Engineer: How does a small helical protein cover a site where exposed aromatic rings, prolines and aliphatic side chains lie beside charged groups? The target is bacterial ribosomal RNA large subunit methyltransferase H.

Its sequence is: MKIIIISVGKNMPAWVSQGYAEYANRMPSDYQIQLIEITPEKRGKNADIQKIIAIEESKITAQTPHDGYCIALDRTGKTLCTKTLAKHLQTWHDNQQSICFVIGGPEGLSDSFLKKSDAIWSLSEMTLPHPLVRIFLAEQIYRAWSIIINHPYHR

The starting 94-residue minibinder is: QKKERLRQRVENQYKMFMKEYNSYERYAQSEDGFDYDDDDYYDQHGGGSHGSRRSRRRRRRRRRRKRRRMRRFERRLLRLMQRLIALLRRLMRQ

This is the structural model for those sequences.
């Protein structure tokens, strides 16, 4: 099974990279997480944010596997439940389903991208700062896996 | 009632994280960490130039100080992030 996280944001500060790695590197090889970073478009003083988002989303689509189940992360999505995620991970593993989580830039994902996604999930009722999104997602995936194998971490 | 108290703890931890994150961002962009030393400039005139060596030594010390402060900020952010994530996990179990 392939678990892919596609996130806008490249060359992140060390605390972000370390926070992400803390959880992603603990995943077993058959649940390994691959991070694909999308170079953000420049947000100048008078930047057209909608055009920037569209360009970034084009890059995201280019990196999305053809047969991948695409889950867009957005505040409008269904709030993530770790136990439900654990059930999904097990089913996806049994079916050898490729999973692609999509994290937009700081402004989020467009409505058109959300409509094209196979699912829309929300990580938290709180607005997380953009750098935290990839870290929390990695933690939730690891925690869901720890539930599958009854590892003490999930307690 | 337990869930509401946990939500309040999450909000308080989020505020603590955001305060530190905003301070980190401001410091990362500050002039205090600006590197005056032009490393692309190959100064072969170093013979006898007391001011040039003293200036480069001061720039190196400033870079080291900024790197140490940035590492301290990053460690604190990592700790605060871990605390926030731990609270969010508890909230999502409820």
């Amino acid at each position: 099974m392939k678990i892919i996280i596609i996130s806008v944001g490249k060359n992140m500060p060390a605390w972000v990279s370390q926070g992400y790695a803390e959880y992603a590197n603990r995943m077993p090889s058959d649940y390994q997480i691959q991070l694909i970073e999308i170079t953000p478009e420049k947000r100048g003083k008078n930047a057209d944010i909608q055009k920037i988002i569209a360009i970034e989303e084009s890059k995201i689509t280019a990196q999305t596997p053809h047969d991948g189940y695409c889950i867009a992360l957005d505040r409008t999505g269904k709030t993530l439940c770790t136990k439900t995620l654990a059930k999904h991970l097990q089913t996806w593993h049994d079916n050898q389903q490729s999973i692609c989580f999509v994290i937009g830039g700081p402004e989020g994902l467009s409505d058109s991208f959300l409509k094209k996604s196979d699912a829309i999930w929300s990580l938290s009722e709180m607005t997380l700062p953009h750098p935290l999104v990839r870290i929390f997602l990695a933690e939730q995936i690891y925690r869901a896996w720890s539930i599958i194998i009854n590892h003490p971490y999930h307690r | 009632q337990k869930k509401e108290r946990l939500r309040q703890r999450v909000e308080n931890q989020y505020k603590m994280f955001m305060k530190e994150y905003n301070s980190y961002e401001r410091y990362a962009q500050s002039e205090d960490g600006f590197d005056y030393d032009d490393d692309d400039y190959y100064d072969q005139h170093g013979g006898g130039s007391h001011g040039s060596r003293r200036s480069r030594r001061r720039r190196r010390r400033r870079r080291r100080r900024k790197r140490r402060r940035m590492r301290r900020f990053e460690r604190r952010l990592l700790r605060l992030m871990q605390r926030l994530i731990a609270l969010l996990r508890r909230l999502m179990r409820q």

Analyst: The structures, and every judgment of whether binding rises, falls or holds, are computed rather than measured. The binder's first helix lies against the target's Pro13, Trp15 and the stretch from Met126 to Leu132. Its third helix runs from target Trp15 across Phe136 to Arg143. Each design is made from the template, meaning the best design so far.

Engineer: Which way does R93A shift affinity for the target?

Analyst: Upward; predicted affinity rises, and this becomes the template. Binder Arg93, at the end of the third helix, hydrogen-bonds to the backbone of target Arg155. Alanine gives that up and only grazes target Arg143. Removing positive charge near these arginines may outweigh the lost bond.

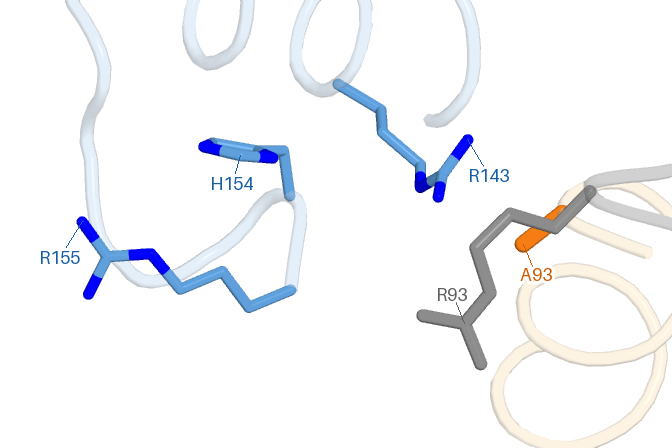
R93A, with the old side chain gray, the new one orange, and target Arg143, His154 and Arg155 blue. The close-ups each come from a single predicted structure, whose polar contacts are dashed; the text counts only contacts that most of the models share.

Engineer: Does Y24W leave binding better or worse than the template's?

Analyst: Worse, by prediction. Both rings rest against target Pro13 from the first helix, so the contacts don't explain the loss. The larger indole may fit less comfortably.

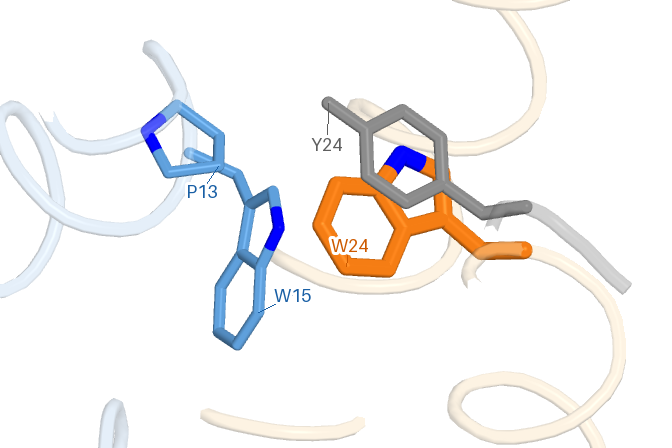
Y24W with target Pro13 and Trp15.

Engineer: Does A93V help or hurt?

Analyst: Neither, in the model, so Ala93 stays. Valine brushes target His154 as well as Arg143, and binder Arg89 gains a backbone hydrogen bond to Arg143. These additions at the edge apparently count for little.

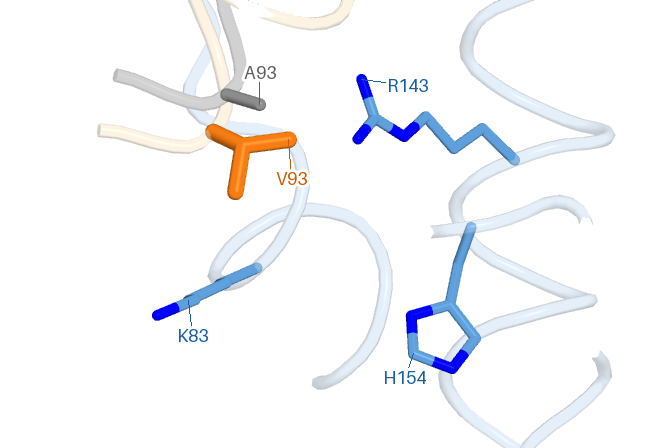
A93V with target Lys83, Arg143 and His154.

Engineer: Predict how Y24L shifts affinity.

Analyst: Downward; expected affinity drops sharply. Binder Tyr24 lies against target Pro13, but with leucine there is no reliable bound arrangement from which to read contacts. Since tryptophan also loses, the position may prefer a ring of tyrosine's size, or its hydroxyl.

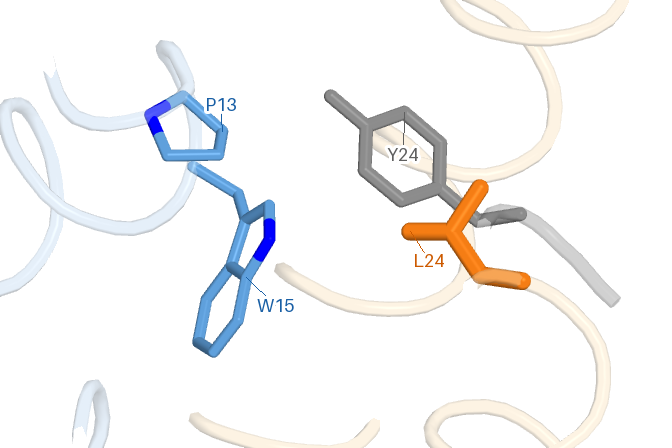
Y24L with target Pro13 and Trp15.

Engineer: Is binding better or worse with L77V?

Analyst: Worse, as computed. Leucine and valine both touch target Trp15 from the third helix, and binder Tyr24 now reaches that ring too. Valine is shorter and less suited to helices, either of which could account for the loss.

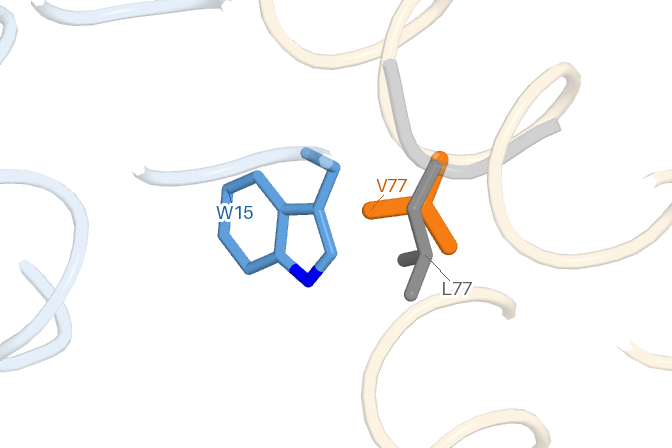
L77V with target Trp15.

Engineer: Does R89A help or hurt?

Analyst: It helps predicted binding greatly, and joins R93A in the template. Binder Arg89, on the third helix, forms a salt bridge with target Glu139 and hydrogen bonds to the backbone of Tyr153 and Arg155, but sits close to the positive Arg143. Alanine keeps only a contact with Arg143, and binder Tyr24 slips off target Pro13. Relief of charge repulsion plausibly outweighs all those losses.

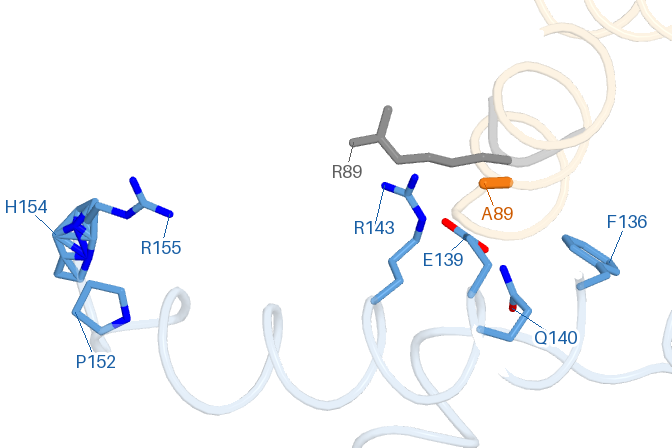
R89A with target Glu139, Arg143 and Arg155.

Engineer: In which direction does F17Y move affinity?

Analyst: Downward; modelled affinity falls. Either ring, on the first helix, sits among target Trp15, Pro129 and Leu132. With tyrosine, binder Tyr21 loses target Pro129 and Pro131, although binder Tyr14, Ile85 and Leu88 gain contacts. A hydroxyl may be hard to accommodate in such nonpolar surroundings.

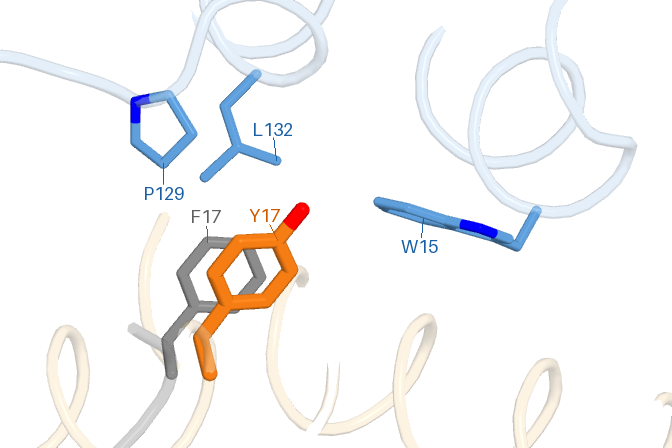
F17Y with target Trp15, Pro129 and Leu132.

Engineer: Tell me whether E74T binds better or worse than the template.

Analyst: Neither; predicted binding looks about equal, and Glu74 stays. On the third helix, threonine keeps glutamate's contact with target Trp15 and adds Ala14. Elsewhere, gains and losses may cancel: binder Tyr24 regains target Pro13, for instance, while binder Phe17 leaves target Pro129.

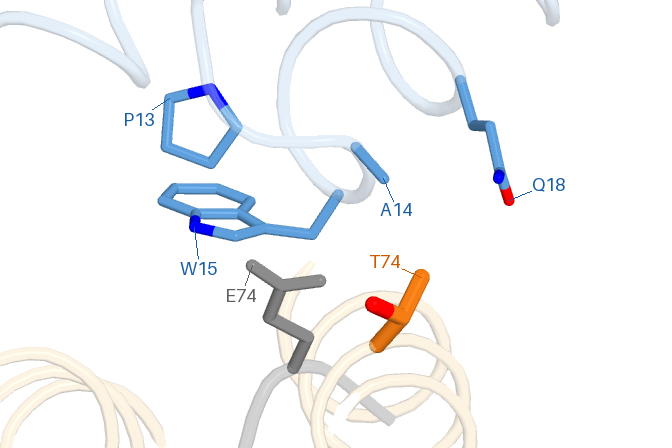
E74T with target Ala14 and Trp15.

Engineer: Do L88I and M92L together help or hurt?

Analyst: They hurt predicted binding. Both third-helix positions still touch target Phe136, but position 92 loses target Leu80, and binder Ile85 trades target Tyr23 for Ile135. Side-chain shape may matter on this hydrophobic patch, though the pair doesn't reveal which mutation is responsible.

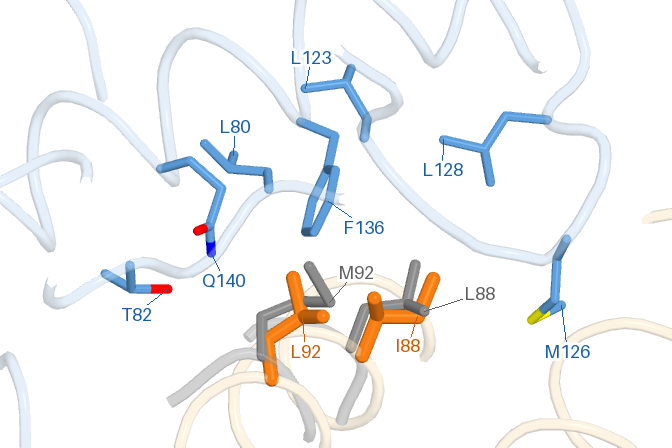
L88I and M92L with target Leu80, Leu123 and Phe136.

Engineer: Which way do E74S and I85V shift affinity?

Analyst: Neither way; computed affinity is about unchanged, and neither is kept. Binder Ser74 replaces packing against target Trp15 with a hydrogen bond to its backbone. The smaller Val85, on the third helix, keeps target Tyr23 and Glu139 but loses Leu132 and Phe136. The mutations could offset each other or both be neutral.

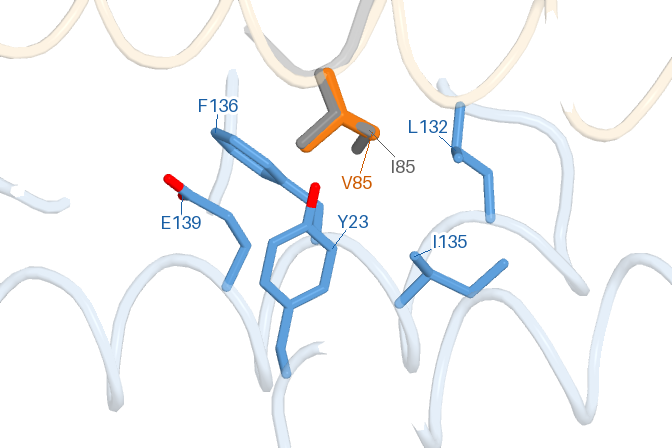
I85V with target Tyr23, Leu132, Phe136 and Glu139.

Engineer: Is binding better or worse with E11R?

Analyst: About equal in the prediction, so the template stands. Glutamate and arginine alike only skim target Met126 from the first helix, which may be why reversing the charge matters so little.

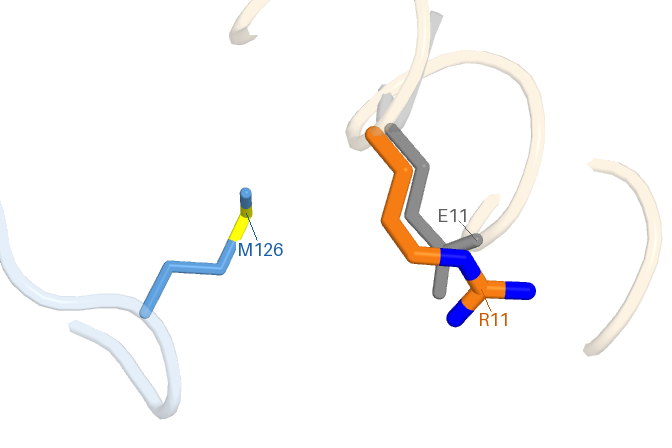
E11R with target Met126.

Engineer: Do E74D and M81A help or hurt?

Analyst: They help modelled binding, and both enter the template. Binder Asp74 keeps target Trp15, adds Ala14 and hydrogen-bonds to the Trp15 backbone; a short carboxylate generally suits the exposed amides at the start of a helix. Further along the binder's third helix, Ala81 retains target Trp15 but loses methionine's contacts with Leu132 and Ile135. Binder Ile85 picks up Ile135, and binder Tyr24 returns to target Pro13. Neither mutation appears alone, so the credit belongs to the pair.

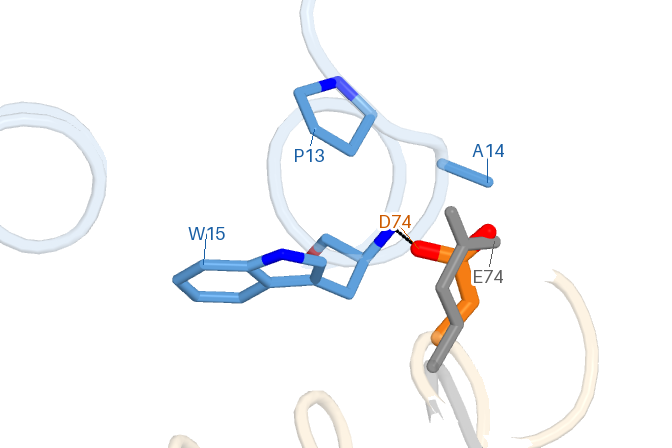
E74D with target Pro13, Ala14 and Trp15.

Engineer: Predict the direction for Y21R with M92K.

Analyst: Neither direction; expected affinity holds, and the template stays. On the first helix, Arg21 keeps target Pro131 but loses tyrosine's contacts with Trp15 and Pro129. Binder Lys92 preserves much of methionine's packing and adds hydrogen bonds to the backbone of target Leu80 and Leu123. Binder Arg7 gains a salt bridge to target Glu125, while binder Tyr14 loses its bond to target Thr127. The polar gains may balance the losses.

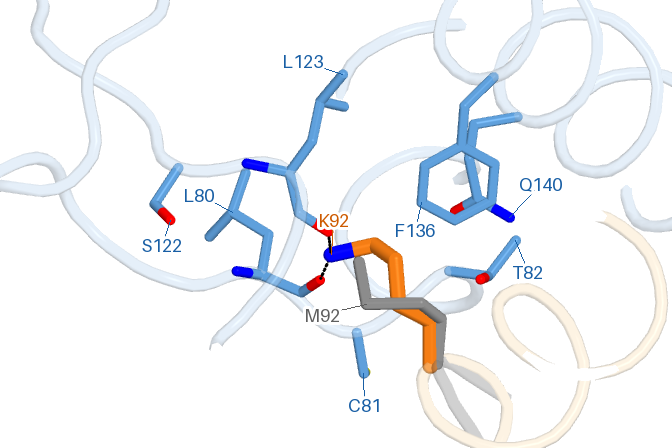
M92K with target Leu80, Thr82, Leu123 and Phe136.

Engineer: Does L77Y leave binding better or worse?

Analyst: Far worse, by prediction. Tyrosine touches target Trp15 just as leucine does, so the contacts don't explain the drop. With the smaller valine also losing, I infer that this spot needs something close to leucine's size and shape.

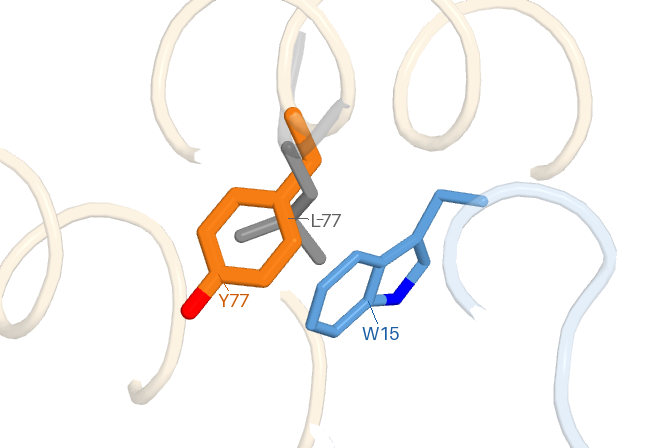
L77Y with target Trp15.

Engineer: Do L78I and M92L help or hurt?

Analyst: Neither, as modelled, and they aren't carried forward. Binder Ile78, on the third helix, keeps leucine's contacts with target Trp15 and Gln18. Binder Leu92 keeps methionine's with target Leu80, Leu123, Phe136 and Gln140, adding a backbone hydrogen bond to Thr82. That casts suspicion on L88I in the earlier pair, although the template has since changed.

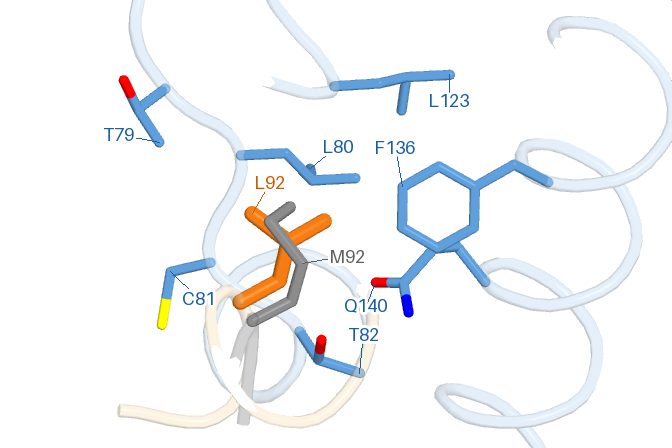
M92L with target Leu80, Thr82, Leu123 and Phe136.

Engineer: Which way does M92G move affinity?

Analyst: Neither way; predicted affinity is about the same, and Met92 stays. Glycine gives up the packing and the backbone hydrogen bond with target Thr82, only grazing Leu80, Cys81 and Thr82. Binder Val10 regains target Met126. Methionine apparently contributes less than its many contacts suggest.

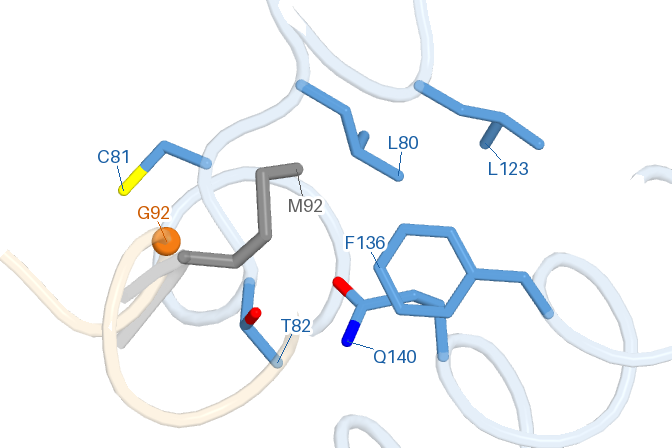
M92G with target Leu80, Cys81 and Thr82.

Engineer: Is E11Q better or worse than the template?

Analyst: Neither; computed binding looks about equal, so Glu11 stays. Glutamine scarcely reaches target Met126, like glutamate and arginine, which suggests a peripheral position.

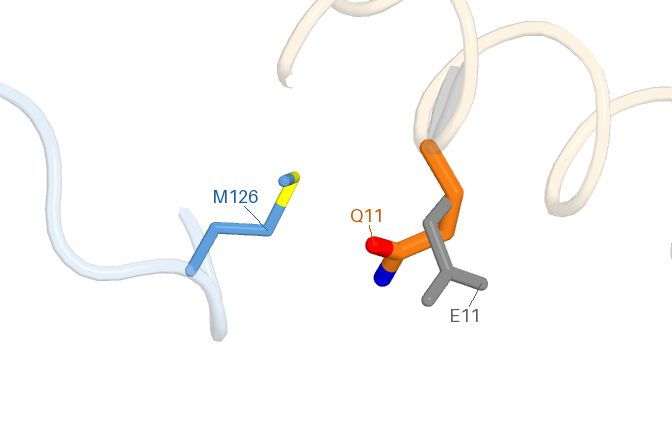
E11Q with target Met126.

Engineer: Which design is best overall?

Analyst: The one carrying E74D, M81A, R89A and R93A. It is predicted to bind far better than the start, with a confidently modelled interface.

Its sequence is: QKKERLRQRVENQYKMFMKEYNSYERYAQSEDGFDYDDDDYYDQHGGGSHGSRRSRRRRRRRRRRKRRRMRRFDRRLLRLAQRLIALLARLMAQ

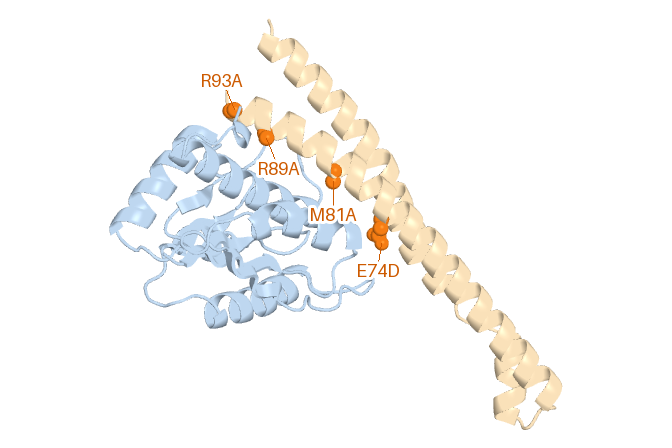
The final complex, with the target pale blue, the binder pale orange, and the side chains changed by E74D, M81A, R89A and R93A as orange spheres.

Engineer: What does this target want from a binder?

Analyst: The predictions favor closely fitted nonpolar side chains around target Trp15 and the nearby prolines: phenylalanine at binder position 17, leucine at 77 and tyrosine at 24. They disfavor an added hydroxyl at 17, valine or tyrosine at 77, and tryptophan or leucine at 24. Binder Tyr14, Met18 and Tyr21 cover the target's loop from Met126 to Pro129, while binder Ile85 and Leu88 cover target Phe136, where combining L88I with M92L is unfavorable.

They also favor aspartate at binder position 74, within reach of the target's Trp15 backbone, paired with alanine at 81. Binder positions 11 and 92 tolerate varied side chains. Near target Arg143, the predictions favor small neutral residues at binder positions 93 and especially 89, and advise against arginine even where it makes hydrogen bonds or a salt bridge.